# Editing a minibinder against an ATPase

The surface this binder covers lies on an ATPase, where two helical stretches and their neighboring loops form a patch of mixed chemistry. Lysines and an arginine supply positive charge, asparagines and exposed backbone offer hydrogen bonds, and a leucine and a tyrosine add some nonpolar surface.

Target sequence: MQFKELNELFSEDRLKAYASDDEHRANLLLIGELAPKLGIIEIITRNKTAQILGDMDSVFISRQTFGYWCRVIDQNKIHNDLLDLRGLNLSKYSKFNRQSKSTMLNYKKVKICYSLLLTIRNRALHWENLYKLNTDGTPRISTNLDGIVVGVDPESLKLFIDDILCCFNEDLKGYLE

Starting binder: MNLPPEVYKELRKLFDEYEKFKAEGMERLARHEATDIKELLEMNGVPYSDDEEQFERNVRELLASQ

Predicted starting complex, target first:
Amino acid sequence: MQFKELNELFSEDRLKAYASDDEHRANLLLIGELAPKLGIIEIITRNKTAQILGDMDSVFISRQTFGYWCRVIDQNKIHNDLLDLRGLNLSKYSKFNRQSKSTMLNYKKVKICYSLLLTIRNRALHWENLYKLNTDGTPRISTNLDGIVVGVDPESLKLFIDDILCCFNEDLKGYLE
Amino acid sequence: MNLPPEVYKELRKLFDEYEKFKAEGMERLARHEATDIKELLEMNGVPYSDDEEQFERNVRELLASQ
Repeated sequence: MQFKELNELFSEDRLKAYASDDEHRANLLLIGELAPKLGIIEIITRNKTAQILGDMDSVFISRQTFGYWCRVIDQNKIHNDLLDLRGLNLSKYSKFNRQSKSTMLNYKKVKICYSLLLTIRNRALHWENLYKLNTDGTPRISTNLDGIVVGVDPESLKLFIDDILCCFNEDLKGYLE
Repeated sequence: MNLPPEVYKELRKLFDEYEKFKAEGMERLARHEATDIKELLEMNGVPYSDDEEQFERNVRELLASQ
């Protein structure tokens, strides 16, 4: 497909956000790979959160966005009941993650990971550029909890999401296979 | 045992919330704070009791020794 046709079909503004047509194609394929895994995480999150809190109508539960469930988790402080991330090493998702031997409690890891998942999910649903970095080379997919910045480099997105699935249940990594 | 100052700061914050939730009768939230406290103690090699009252006394003593 010629460059002129791609600019007309996808717009110049969209394509200029990517290093190449290969990267734009890779971004679309990456979203396609991540989306069903993000869907699994959302379904489990919805069901576990509703089970923990109780008294929720099943139709209401099915109609809420992932962002709603992230807010409910924070507002009701269910992090430790929802997901055990104590074994997760956040430093492996970007060299810019300065996870020293300092203490990070599970509820903070859950808050960080859900903030990252929400960001990834929102960009994927809008078909946005997941490869984009900040000008200083740090990951744009990042969150800040009490001055602690945690990011996920583009090449670590699959690993991050697979690790979250495994933390719910090791067999979930292969569920789509 | 002398713990790093930041650990004592976090422990006091968590224990204040724990006592608040207990006083208000919010048992699930108090348990959530207790889980955080136990995790913090484990990370720092500090044992704790499975008995709730002994656990509370031990944490109070630890914070008072600061």

Every structure and binding outcome here is a computational prediction, not a measurement. The binder is a helical protein of 66 residues, so any higher residue number belongs to the target. It starts with its second helix lying across the patch and its first reaching one edge. Each step edits the best design so far, called the template, and is judged against it.

## 1. D36W

What happens when a small acid in the binder's second helix becomes tryptophan?

Result: D36W is predicted to be deleterious. Asp36 hydrogen bonds to the target's Asn80 and rests against Tyr107. Tryptophan keeps the Tyr107 contact and reaches Lys77, His79 and Lys111, but gives up the hydrogen bond. The binder's Arg28 also loses its links to the Asn76 and Lys77 backbone and to Asp81. New contacts form elsewhere, but the bulky ring seems to cost more in polar pairing than it returns.

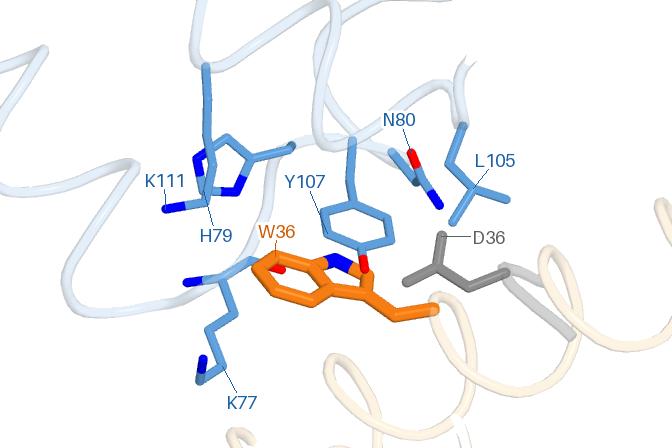
D36W, with the old side chain in gray, the new one in orange, and target residues including Lys77, Asn80 and Tyr107 in blue. Only one of the repeated predictions is pictured each time, with dashes for its possible hydrogen bonds; some don't hold up in repeat predictions, and the text doesn't count them.

## 2. H32E/E39G

How does the second helix respond to trading a histidine for glutamate and a glutamate for glycine?

Result: H32E/E39G is predicted to be neutral, though in a different pose. In the template, His32 hydrogen bonds to the target backbone at Lys77, His79 and Asn80, while Glu39 lies against Arg86, Leu105 and Asn106. After the edits, Glu32 sits by the target's Glu128 and forms a salt bridge with Lys132, and Gly39 only grazes Leu118 and Asn122. Because the binder has moved, the tie does not show that these side chains are dispensable at the original site. The template stays.

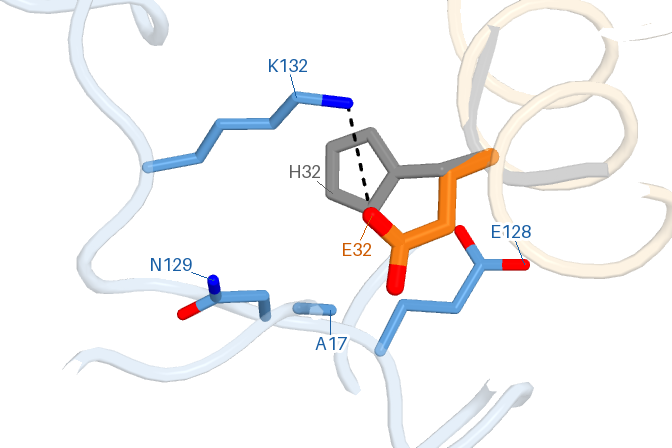
H32E near the target's Glu128, Asn129 and Lys132, with the old binder laid onto the new pose.

## 3. L29A

What does shortening Leu29, in the second helix, do?

Result: L29A is expected to hurt. Leucine leans on the target's Lys77, whose long hydrocarbon stem makes a reasonable nonpolar partner. Alanine has no lasting contact with the target, and neighboring Arg28 again lets go of Asn76, Lys77 and Asp81. A longer side chain here may help seat this part of the helix.

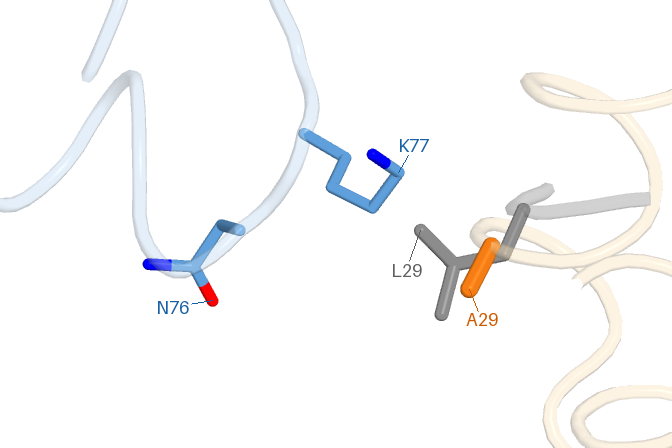
L29A beside the target's Asn76 and Lys77.

## 4. L29K/E52P

What about lysine at the same position, with a proline in the third helix?

Result: L29K/E52P is a predicted gain. Where leucine touched the target's Lys77, Lys29 lies against Asn76. Lysine offers a long stem and a polar tip, which plausibly suits this polar edge. Position 52 stays off the target with either residue, though proline could stiffen the start of its helix. Neither edit can be credited alone, and both enter the template.

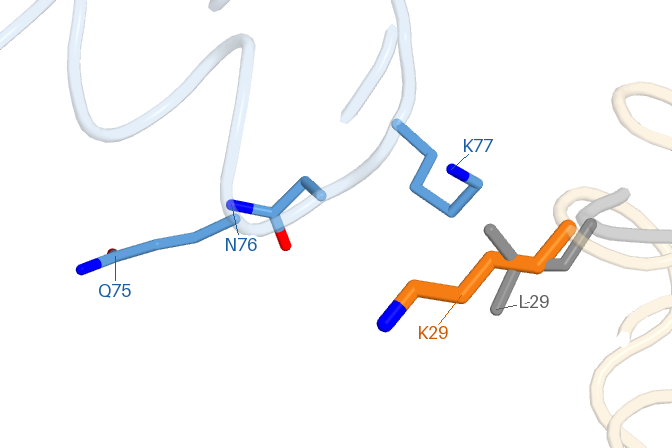
L29K with the target's Gln75, Asn76 and Lys77.

## 5. E10D/E33G

What follows from trimming a glutamate in each of the first two helices?

Result: E10D/E33G is predicted to be harmful. In the template, Glu10 touches the target's Leu105, hydrogen bonds to Tyr107 and forms a salt bridge with Lys108. The shorter aspartate keeps only the salt bridge. Gly33 gives up the glutamate's salt bridge with Lys77, and glycine also tends to loosen a helix. Either edit could be responsible.

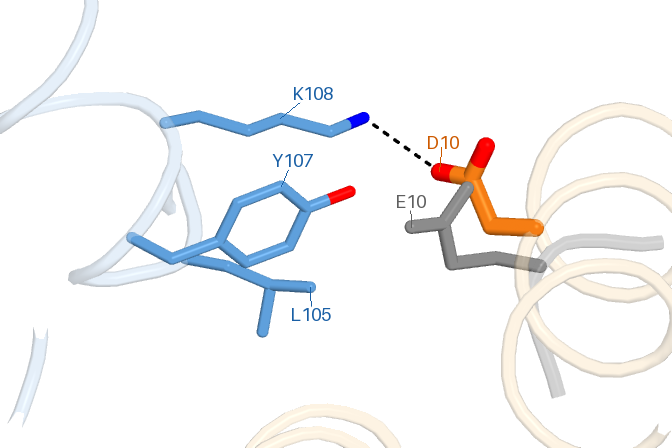
E10D next to the target's Leu105, Tyr107 and Lys108.

## 6. F21A/L40Q

How does the binder fare with alanine and glutamine in place of two hydrophobic residues?

Result: F21A/L40Q brings a large predicted loss. Phe21, in the first helix, rests against the target's Lys77, and alanine does not reach it. In the second helix, Gln40 makes fuller contact with Leu105 than Leu40 did, but presents a polar amide to a nonpolar partner. The binder's Lys29 also slips off Asn76. Both edits may weaken the binder's own core as well, and their effects cannot be separated.

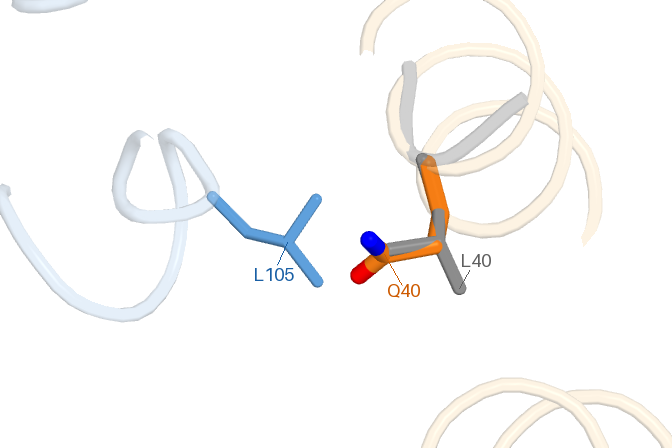
L40Q opposite the target's Leu105.

## 7. H32M/E39Q

What do methionine and glutamine do at positions 32 and 39?

Result: H32M/E39Q is expected to hurt badly. Methionine cannot reproduce the histidine's hydrogen bonds to Asn80 and the nearby target backbone, and it touches only Asp81. Gln39 keeps a hydrogen bond to the Asn106 backbone, but loses the close fit against Arg86, Leu105 and Asn106, along with the salt bridge that Glu39 makes to Arg86 in this template. Together, the edits strip much of the polar network from the middle of the interface, which likely explains the drop.

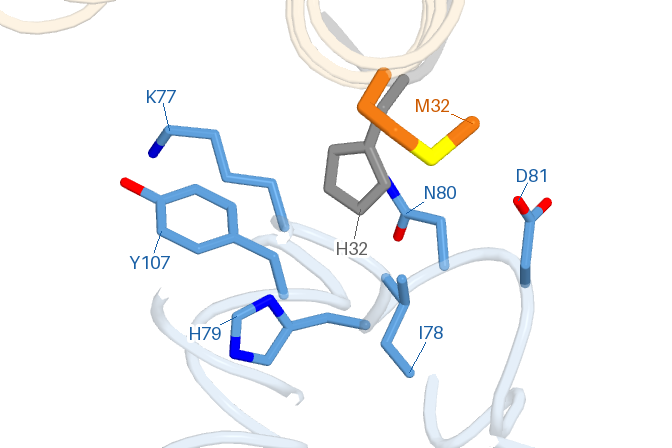
H32M beside the target's stretch from Lys77 to Asp81, and Tyr107.

## 8. E33D

Does it matter which acid occupies position 33?

Result: E33D is predicted to be beneficial. Both acids form a salt bridge with the target's Lys77, so the visible changes lie nearby. The binder's Lys29 gains a hydrogen bond to the Gln75 backbone and a contact with Lys77, while Arg28 loses its salt bridge with Asp81. The shorter acid may let the helix settle more snugly against this edge. Asp33 joins the template.

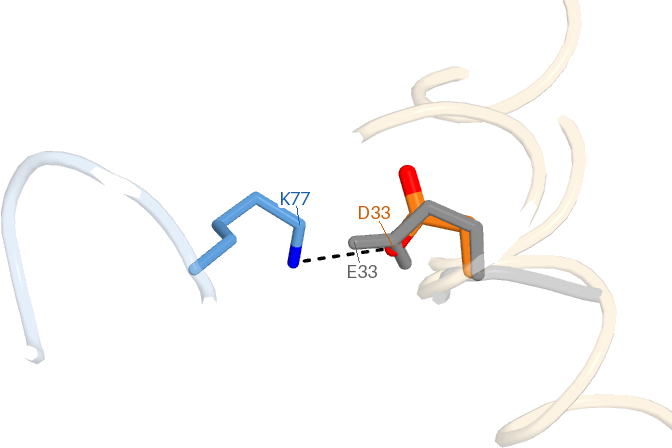
E33D with the target's Lys77.

## 9. L14E/L40N

What happens when two leucines facing the target's Leu105 turn polar?

Result: L14E/L40N is predicted to be strongly deleterious. Position 14, in the first helix, only brushes Leu105 before and after, and Asn40 stays against it as Leu40 did. Elsewhere, the binder's Glu10 loses its hydrogen bond to Tyr107, and Lys29 its bond to Gln75. These shifts seem modest for such a drop. The likelier cost is placing polar groups where leucines meet nonpolar surface and may support the fold.

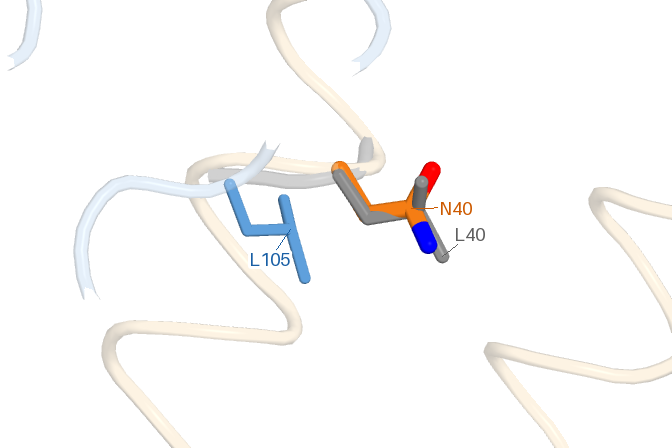
L40N alongside the target's Leu105.

## 10. N44Q

What does a slightly longer amide do at the end of the second helix?

Result: N44Q is predicted to be harmless, with no clear benefit. Neither asparagine nor glutamine holds a contact with the target here, and their chemistry is nearly the same. The template keeps Asn44.

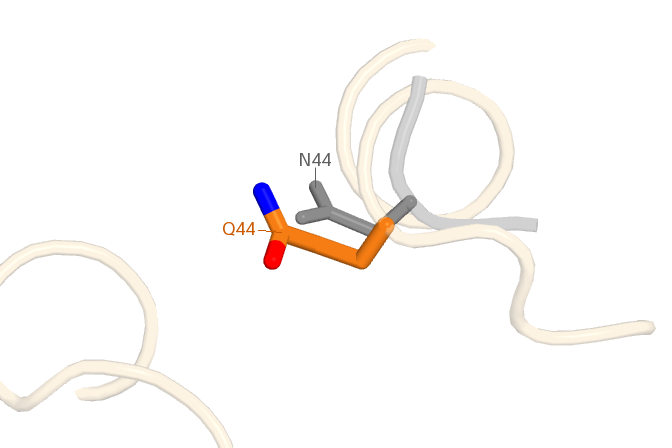
N44Q, with no target residue close enough to be drawn.

## 11. E17I/P52E

How does isoleucine in the first helix fare when position 52 returns to glutamate?

Result: A large loss is predicted for E17I/P52E. The binder's Glu17 forms a salt bridge with Lys77, and isoleucine makes no stable contact in its place. Glu10 also leaves Leu105, and His32 loses its bond to the His79 backbone. Position 52 remains off the target. The missing charge is a tempting explanation, but removing the proline may contribute too.

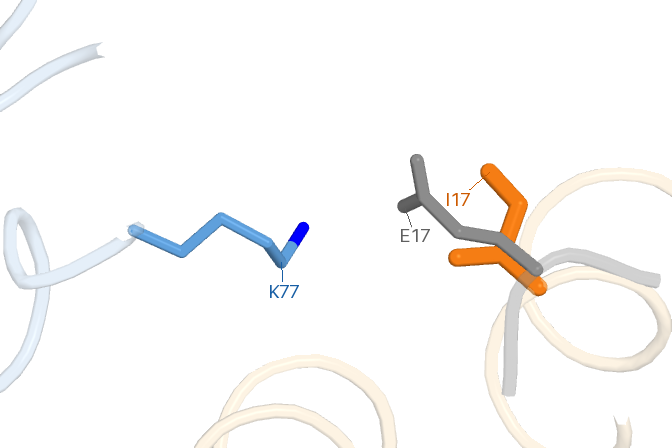
E17I near the target's Lys77.

## 12. E10D

What does aspartate at position 10 do on its own?

Result: E10D is expected to hurt. As in step 5, aspartate holds the salt bridge with the target's Lys108 but loses Leu105 and the hydrogen bond to Tyr107. A new salt bridge between the binder's Glu39 and Arg86 does not make up for it. With the charge unchanged, glutamate's extra reach appears to be what matters.

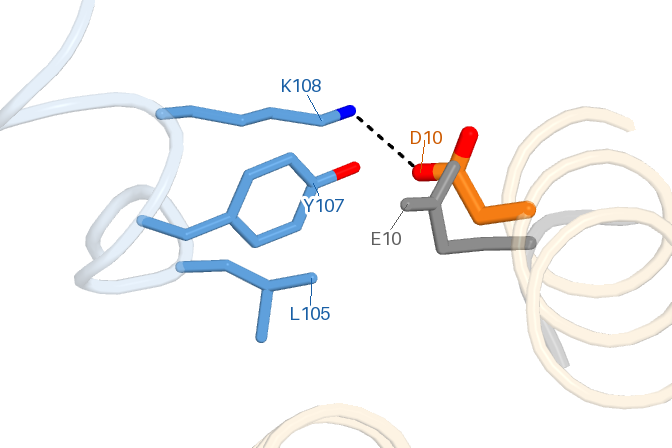
E10D with the target's Leu105, Tyr107 and Lys108.

## 13. E6D/N44Q

What comes of shortening an acid early in the first helix while lengthening the amide at 44?

Result: E6D/N44Q is predicted to be helpful. Glu6 has no regular partner on the target, whereas Asp6 hydrogen bonds to Ser102 and nestles against Thr103. Gln44 just skims Ser102. Around them, the binder's Glu10 picks up Thr103, Met43 shifts from Thr103 to Ser102, and His32 loses its bond to the Lys77 backbone. Since N44Q alone was neutral on this same template, Asp6 is the likelier source of the gain, though the two may cooperate. Both are carried forward.

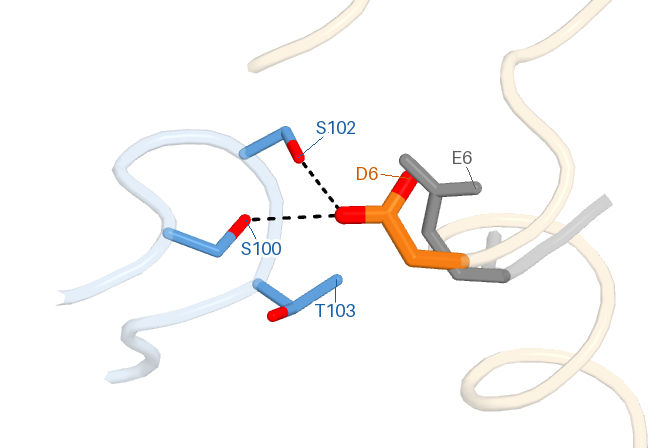
E6D beside the target's Ser100, Ser102 and Thr103.

## 14. V59A

What is the effect of a smaller side chain in the third helix?

Result: V59A is predicted to be neutral. Neither valine nor alanine engages the target, and alanine suits a helix well, so little seems to be at stake. Val59 stays in the template.

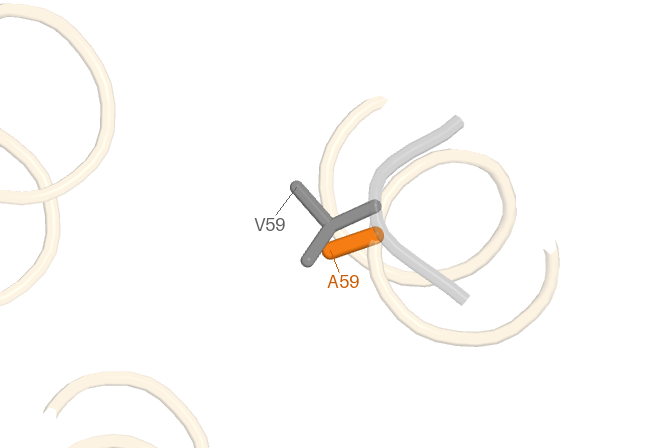
V59A, with no target residue near enough to be shown.

## 15. E17D/M43Q

How do a shorter acid at 17 and a glutamine at 43 fare together?

Result: E17D/M43Q is a predicted loss. Asp17 preserves the salt bridge with the target's Lys77. In the second helix, Met43 lies against Ser102, while its replacement meets Thr103, and the binder's Glu10 loses its own Thr103 contact. A polar amide may suit this loop less well than methionine, or the shorter acid may strain its pairing. The contacts do not settle which.

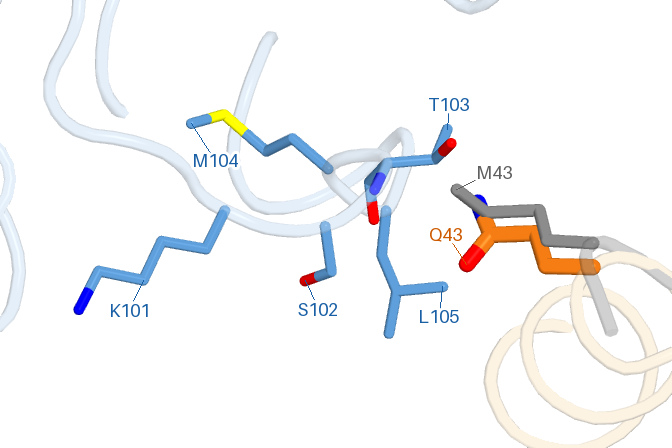
M43Q against the target loop from Lys101 to Leu105.

## What this target wants

The best design is the template from step 13, carrying E6D/L29K/E33D/N44Q/E52P. It is predicted to be a large improvement on the start, with a confidently modelled interface.

Final binder: MNLPPDVYKELRKLFDEYEKFKAEGMERKARHDATDIKELLEMQGVPYSDDPEQFERNVRELLASQ

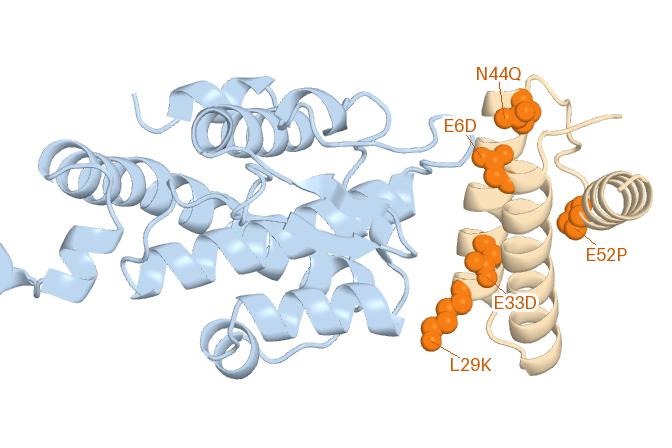
The whole final complex, with the target in pale blue, the binder in pale orange, and side chains that differ from the start as orange spheres.

The predictions favor surrounding the target's Lys77. The binder's Glu17 and Asp33 pair with its charge, while Phe21 and Lys29 lie against it and Arg28 bonds to its backbone. Aspartate does better than glutamate at 33, and position 29 appears to need a long side chain.

In the middle of the site, the models favor hydrogen bonding from the binder's His32 and Asp36 to Asn80, and from Glu39 to the Asn106 backbone. At the other end, they prefer the full reach of Glu10 toward Leu105, Tyr107 and Lys108, a short acid at 6 for Ser102, and nonpolar side chains at 14, 40 and 43 near the loop that carries Leu105.

The clearest things to avoid, each computed to hurt on its own, are tryptophan at 36, alanine at 29 and aspartate at 10. The largest predicted losses come from paired edits, so the blame is less certain, but they warn against making Leu14 or Leu40 polar, shrinking Phe21, removing the charge at 17 or 39, and putting a nonpolar residue at 32.